Reshaping a nanobody against an ACT domain protein

The target is an ACT domain-containing protein from Pseudonocardia, or possibly one domain of it: MSAMSTPSSVDAPADSAVDSAVEGAPSPAACDAHPFSLLVADGGDGLAKVLVTLRSRRYQLRELRADLSGDIGRVEGSVEPDGRDPELLLEQLRRVVAVVRAEHG

The starting binder is a nanobody of 119 residues: EVQLVESGGGLVQPGGSLTLSCAASGFTSSIFFTAWYRQAPGKKRELVAGIPDDGRTLYMDSVKGRFTISRDNAKNSVYLQMNSLRAEDTAVYYCATFLDYGSDYEKVWGQGTLVTVSS

Structure prediction before any mutation:
Amino acid sequence: MSAMSTPSSVDAPADSAVDSAVEGAPSPAACDAHPFSLLVADGGDGLAKVLVTLRSRRYQLRELRADLSGDIGRVEGSVEPDGRDPELLLEQLRRVVAVVRAEHG
Amino acid sequence: EVQLVESGGGLVQPGGSLTLSCAASGFTSSIFFTAWYRQAPGKKRELVAGIPDDGRTLYMDSVKGRFTISRDNAKNSVYLQMNSLRAEDTAVYYCATFLDYGSDYEKVWGQGTLVTVSS
Repeated sequence: MSAMSTPSSVDAPADSAVDSAVEGAPSPAACDAHPFSLLVADGGDGLAKVLVTLRSRRYQLRELRADLSGDIGRVEGSVEPDGRDPELLLEQLRRVVAVVRAEHG
Repeated sequence: EVQLVESGGGLVQPGGSLTLSCAASGFTSSIFFTAWYRQAPGKKRELVAGIPDDGRTLYMDSVKGRFTISRDNAKNSVYLQMNSLRAEDTAVYYCATFLDYGSDYEKVWGQGTLVTVSS
């Protein structure tokens, strides 16, 4: 019954699997994430411009929460650290059309 | 309590200019954002331009380059200079202020001033 079911390498010959280290994984981002807190005008269109900016500046979002129910929306989130100054993130977000306020979260 | 009075609306030909004023009175120390909105017939009220308390200026794409918002803190007033006006700028323009209460905000609207762009 079972002879062939054991992958010798349950983890592959390619196993070389001594290299299963997760070297490509980011550091524990939860400890190092750079939070931001935004007040955003223009509802969903404003949020979309924020997201486009984060992508075009190559930030990796970790978390995002948004409440757009009022005339000024509140957006909270964080990005993975990437060696850039966290203040640069806020400067870039402040340049986004419809971002009324940007602070570290 | 903050009260807002807009003025400066009127009838103007395409390509013309108008300056709108928004004068605030009352307790203004919590204001973090002042903005102009407009509402054309049959449409939702939309943001036009704004000025946060840090002095930056924000413009929607449809008015960028044609409209300029400015503030005179001594007079508690915000102005919207509108140049190169087009028929689609016809709307009632409203000034709004937003006051920071920490975890939430309060807003105050003016009564509106009509801008008509028509030949």

The site spans strands, loops and a stretch of helix on the target. Its hydrophobic residues L39, I72 and V100 are accompanied by charged ones, including D71, R74 and R101, and a loop from V96 to V99 offers backbone groups for hydrogen bonding. Numbering runs sequentially along each chain, without an antibody scheme.

The nanobody engages with all three binding loops. In CDR1, F32 and F33 cover the hydrophobic patch. In CDR2, R56 hydrogen-bonds to the target backbone and D53 pairs with target R101. In CDR3, D100 also pairs with R101, while F98, Y105 and K107 gather around target D71 and I72.

All structures and binding effects here are computed rather than measured, and may be mistaken. Each variant is built on the best design so far, called the working design, and compared with it.

With R56H+Y59T, the complex is predicted to hold about as well as before. In CDR2, the long R56 hydrogen-bonds to the backbone of target R94, V99 and V100, whereas histidine keeps only the V99 bond. Binder position 59 grazes target V97 either way. The lost bonds bring no evident net cost, and the starting sequence remains the working design.

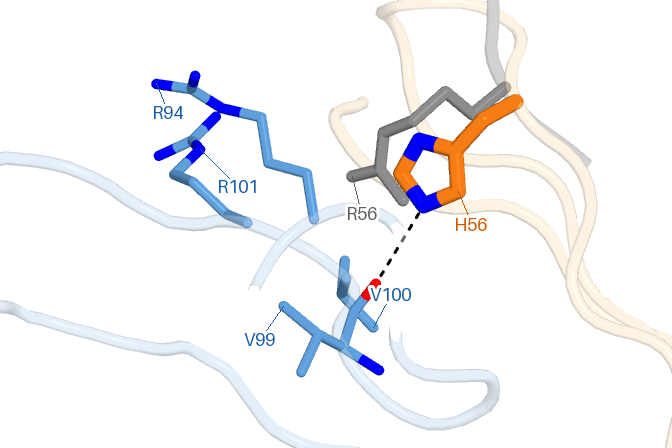
R56H beside target R94, V99, V100 and R101, with the old side chain gray, the new one orange and target residues blue. Here and below, any dashes link polar atoms that lie close in one sampled model; the text goes by what most predictions agree on, which may be fewer bonds.

Next comes I31V+L58K, which appears in the model to enhance binding. Position 31 in CDR1 has no lasting target contact in either form. In CDR2, L58 rests against target V100, while lysine lies along target V97 and hydrogen-bonds to the backbone of R94 and V99. A greasy stem ending in a hydrogen-bond donor plausibly suits this stretch, though neither substitution is tested alone. The pose also shifts: binder R56 loses its bond to target R94, and framework residues join in, K44 forming a salt bridge with target D45 and L47 meeting target V97. Both substitutions are carried forward.

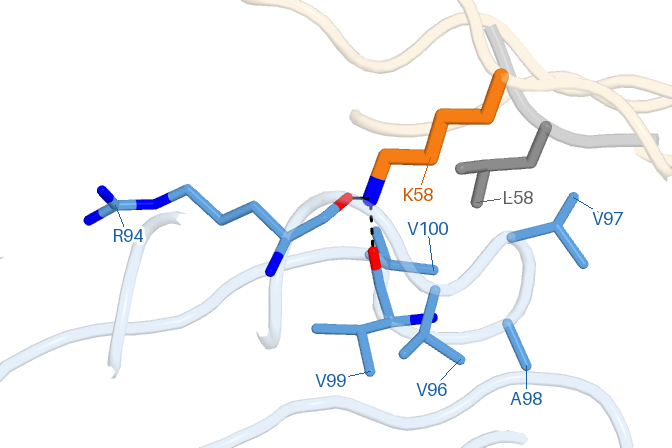
L58K with target R94 and the stretch from V96 to V100.

According to the structural model, D100Q+K107H decreases binding. In CDR3, neutral glutamine cannot keep the aspartate's salt bridge and only brushes target R101. Histidine preserves both the packing and the backbone hydrogen bond that K107 makes with target D71. The lost charge pair is the visible difference, but removing the lysine's charge may matter too. Neither change is kept.

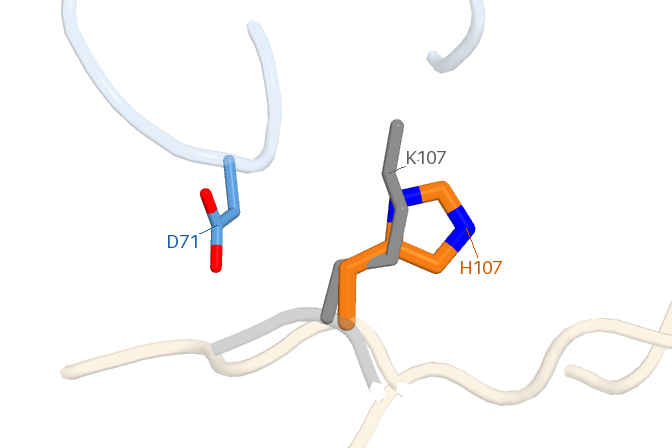
K107H next to target D71.

As for Y105W, predicted binding suffers badly. Both rings touch target L39, I72 and R74, but with tryptophan the salt bridge from binder D100 to target R101 disappears. The larger ring may disturb CDR3 without finding any new partner. Tyrosine stays.

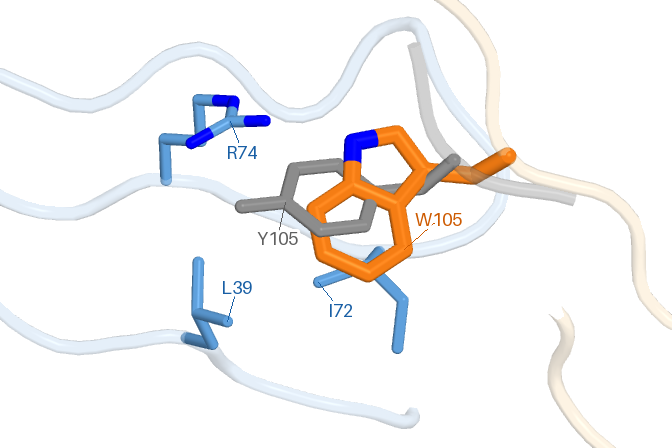
Y105W among target L39, I72 and R74.

For P52Q+K107E, the computed verdict is a loss. Glutamine at 52, in CDR2, makes only glancing contact with target V99 and V100. Glutamate at 107 gives up the lysine's hold on target D71 and puts two negative charges close together, a likely source of repulsion. Some contacts form elsewhere, but binder F32 leaves target I72 and V100. The pair is dropped.

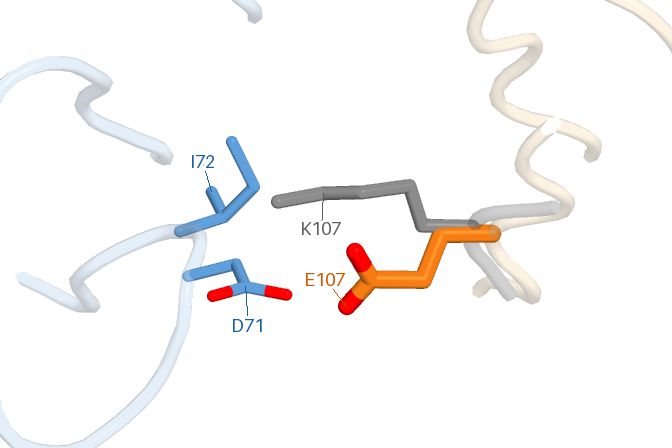
K107E near target D71 and I72, with the old binder laid onto the new pose.

Owing to F32W, the complex is expected to weaken. The CDR1 phenylalanine lies against target L39, I72, V100 and R101. Tryptophan keeps the hydrophobic partners but loses R101, which also parts from binder D100. The extra bulk seems to fit poorly beside that arginine, and F32 is retained.

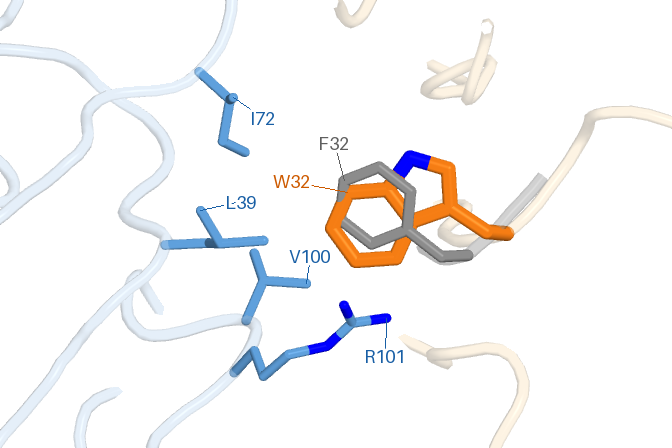
F32W with target L39, I72, V100 and R101.

The next variant modeled is F32D+D100Y, and it appears to impair binding severely. Aspartate at 32 takes over a salt bridge to target R101, while tyrosine at 100 finds no stable partner. In effect one salt bridge replaces another and the phenylalanine's broad hydrophobic contact is forfeited, probably a poor exchange. The working design is unchanged.

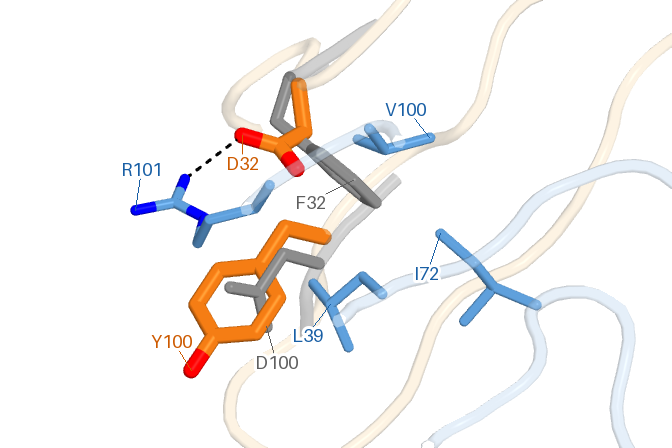
F32D+D100Y with target L39, I72, V100 and R101.

The model indicates that F98I increases binding. This CDR3 phenylalanine presses on target A41 and I72, whereas isoleucine only skims them and D71. Elsewhere, binder L47 gains target D42 and binder K58 settles against target V99, although binder D100 loses its salt bridge and Y105 some packing. The local contacts do not explain the gain; perhaps the rest of the nanobody seats better. F98I enters the working design.

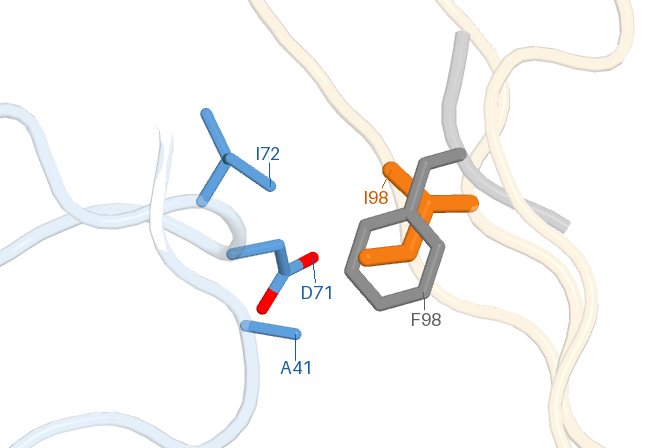
F98I beside target A41, D71 and I72.

With G50M, predicted binding suffers heavily. The CDR2 glycine scarcely reaches target V97. Methionine extends to target V100, but binder K58 loses its packing against target V99. Glycine has no side chain, so it may leave room that the surrounding interface needs. It stays in place.

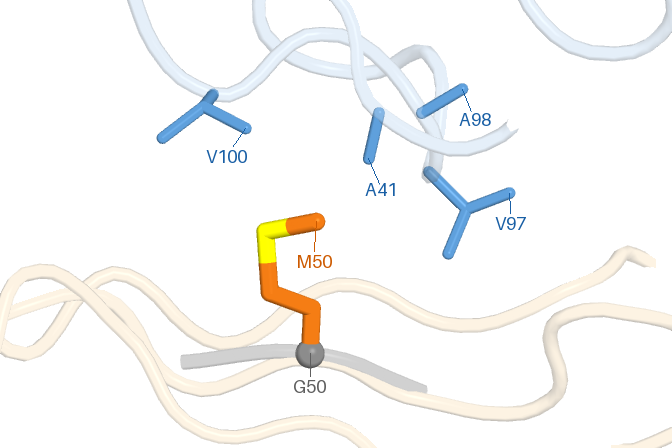
G50M with target A41, V97, A98 and V100.

The prediction for Y105N+E106H is a large loss. Asparagine still touches target I72, as the tyrosine does, and binder position 106 remains at the fringe of target D71. Binder F32 loses target V100. A small polar amide may be a poor partner for isoleucine, but these modest changes hardly explain so large a drop. The variant is set aside.

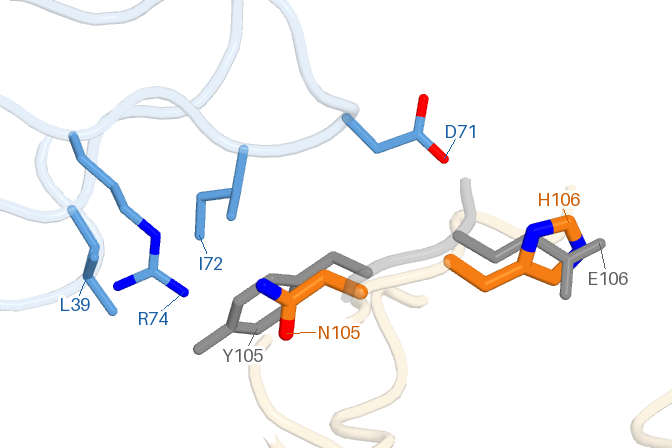
Y105N+E106H near target L39, D71, I72 and R74.

As a result of P52A+R56S, the modeled complex weakens. In the working design, P52 now rests on target V100, and R56 forms a salt bridge with E91 on the target helix, despite the like charge of nearby R94. Alanine and serine both lose touch with the target, presumably because they lack the reach. Neither is adopted.

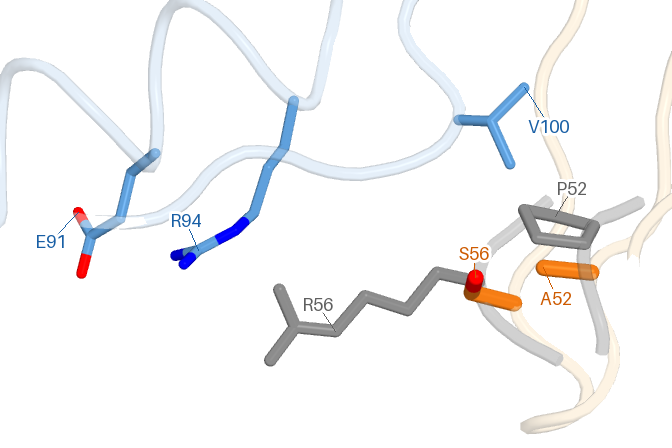
P52A+R56S with target E91, R94 and V100.

Modeled together, F33M+Y105F appear to impair binding greatly. Methionine keeps the CDR1 ring's contact with target V100 but not with A41. Phenylalanine at 105 sheds the hydroxyl and touches target L39 as well as I72. Binder D53 also loses its salt bridge to target R101. Trading a rigid ring for a flexible chain may be costly, though the two effects cannot be separated. Both changes are discarded.

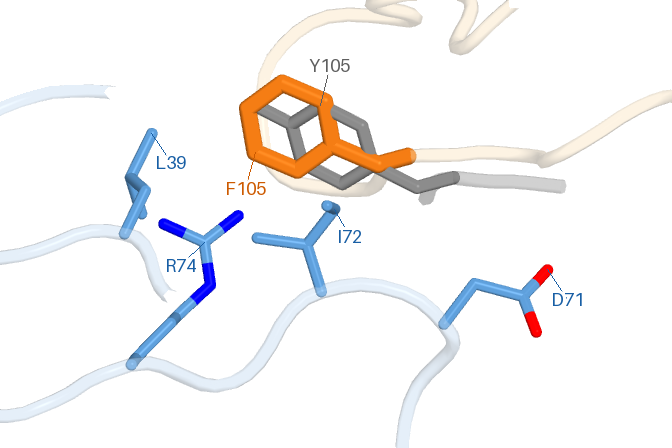
Y105F among target L39, D71, I72 and R74.

According to the model, F33W+Y59L sharply decreases binding. Tryptophan covers target A41 and V100 just as phenylalanine does, and binder position 59 stays peripheral. Around them, target R101 switches from binder D53 to D100, and binder K58 no longer lies against target V99. The bigger ring may displace its neighbors, and the working design stands.

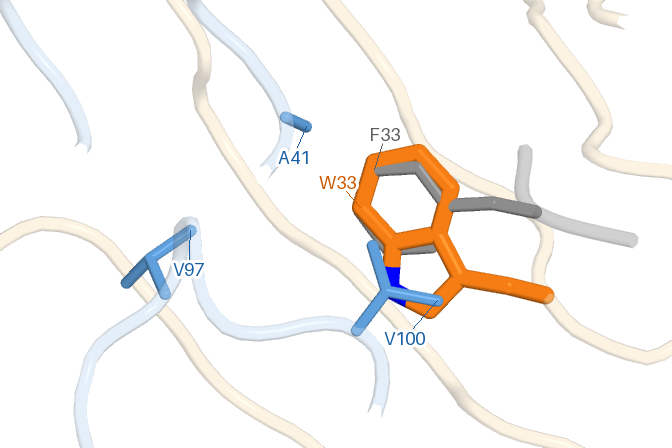
F33W against target A41, V97 and V100.

In the case of I98Y+Y105T, predicted binding improves. Tyrosine at 98 makes real contact with target I72, which isoleucine only skims, and the compact threonine at 105 still touches it too. Framework Y37 gains target D42, while binder F32 lets go of target L39 and R101. The aromatic ring has effectively moved within CDR3, suggesting that the best size at one position depends on the other. Both substitutions join the working design.

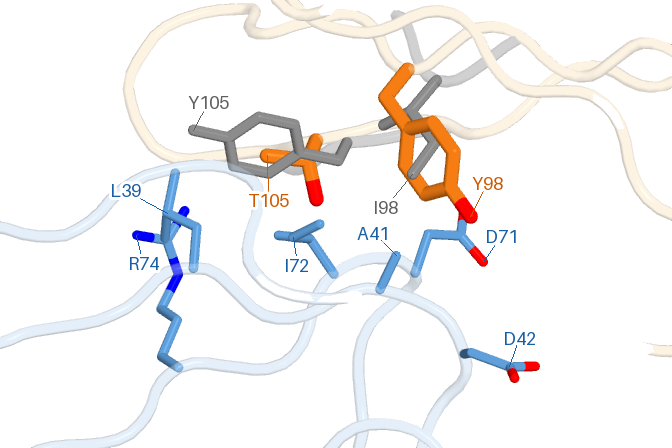
I98Y+Y105T with target L39, A41, D42, D71, I72 and R74.

F33Y+D54N comes out as a large predicted loss. The tyrosine keeps target V100 and adds a hydrogen bond to the backbone of target V97, while position 54 in CDR2 has no steady contact before or after. Binder K58 loses its packing on target V99. Burying a hydroxyl can cost more than its new bond returns, which is one possible reading. The pair is not kept.

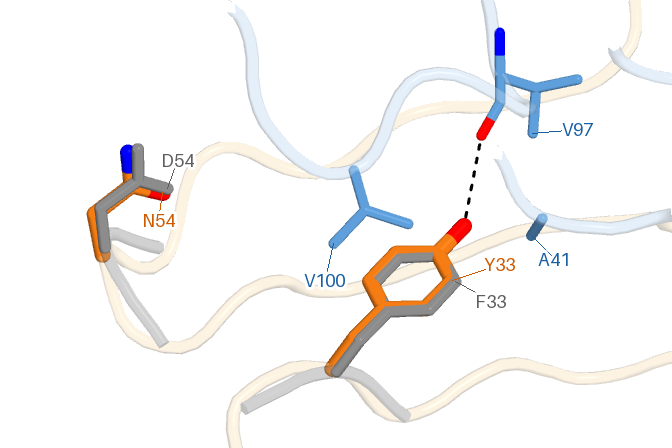
F33Y+D54N with target A41, V97 and V100.

Owing to Y98I+T105I, the complex is predicted to weaken markedly. Both isoleucines touch target I72, with the one at 98 adding target V100 and the one at 105 adding target L39. However, framework Y37 and L47 both leave target D42, and binder K58 slips off target V99. More hydrophobic contact in CDR3 apparently fails to repay those losses, so Y98 and T105 remain.

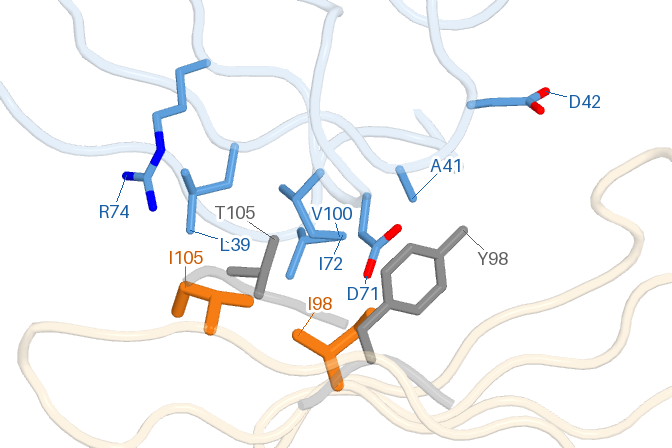
Y98I+T105I among target residues including L39, D42, I72 and V100.

What is modeled next is F33L+E106Y, and it appears to impair binding badly. Leucine still meets target V100, tyrosine at 106 is as marginal to target D71 as the glutamate, and binder P52 gains contact with target V100. The contacts do not account for the result. The working design keeps F33 and E106.

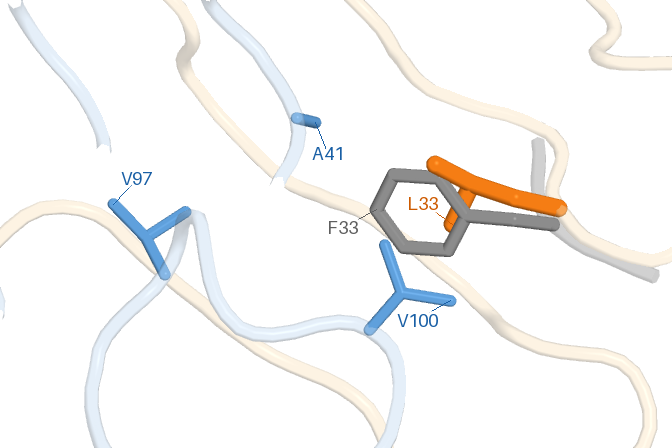
F33L beside target A41, V97 and V100.

By the model's account, R56Q+K107Y greatly decreases binding. It removes two positive side chains that face acidic residues: R56 pairs with target E91, and K107 lies against target D71. Losing both may undo useful charge matching, but the variant cannot be placed reliably on the target, so its new contacts are unknown. It is dropped.

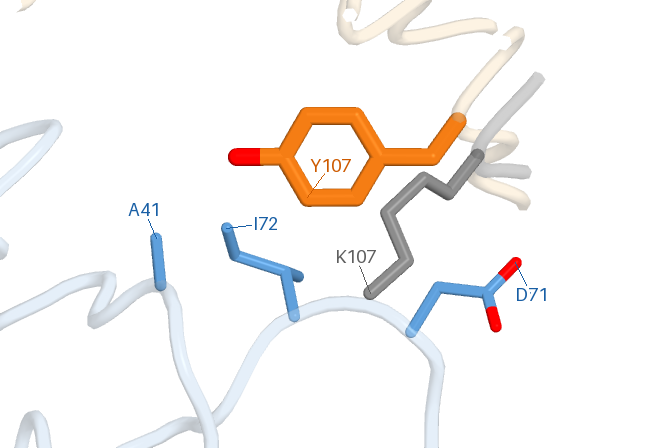
K107Y with target A41, D71 and I72.

Turning to Y59I+T105R, computed binding suffers greatly. Binder position 59 still only grazes target V97. Arginine at 105 reaches target L39 as well as I72, but brings its positive charge close to target R74 and R101. Repulsion is a likely contributor, and binder K58 again loses packing against target V99. Neither substitution is carried forward.

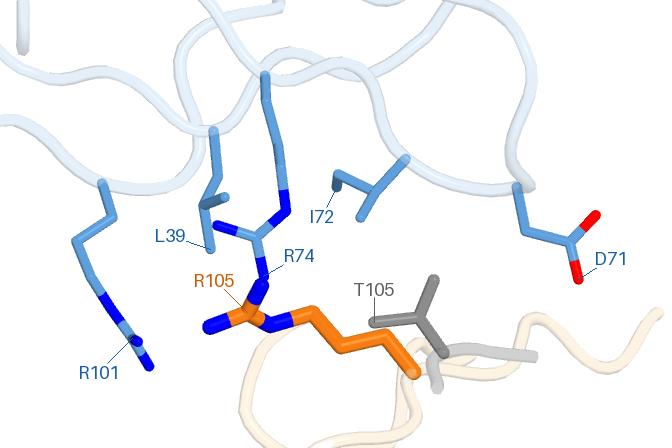
T105R among target L39, D71, I72, R74 and R101.

The best design overall carries I31V+L58K+F98Y+Y105T. It has a confidently modeled interface and is predicted to bind far better than the start: EVQLVESGGGLVQPGGSLTLSCAASGFTSSVFFTAWYRQAPGKKRELVAGIPDDGRTKYMDSVKGRFTISRDNAKNSVYLQMNSLRAEDTAVYYCATYLDYGSDTEKVWGQGTLVTVSS

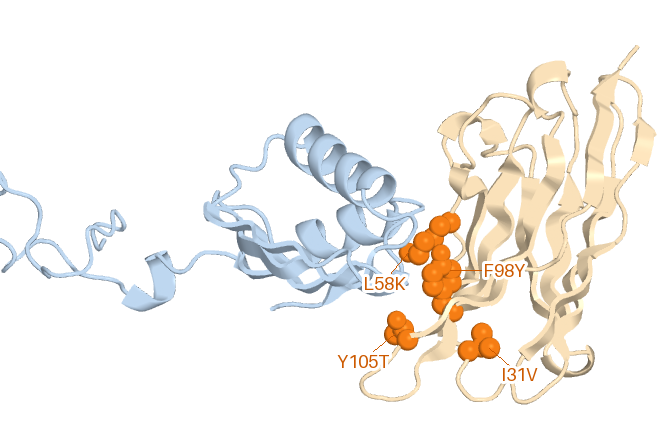
The final complex, with the target pale blue, the binder pale orange and side chains that differ from the start as orange spheres.

For this target, the predictions favor a hydrophobic center of closely matched size. Phenylalanines at binder positions 32 and 33 cover target I72 and V100, and every variant replacing either fares worse, although most carry a second substitution. Binder Y98 and T105 share target I72 and are best regarded as a pair, one aromatic and one small. Lysine at binder position 58 combines packing on the target's valines with hydrogen bonds to the backbone of R94 and V99, while position 50 does better as glycine than as methionine.

Around that center, the favored design sets positive side chains against the target's acids: K44 with D45, R56 with E91 and K107 with D71. Framework Y37 and L47 extend the contact to target D42. The predictions argue against tryptophan at binder positions 32, 33 and 105, a negative charge beside target D71, and a positive one near target R74 and R101. They also give little reward for a new local contact that comes at the expense of the binder's fit along the target loop from V97 to V99.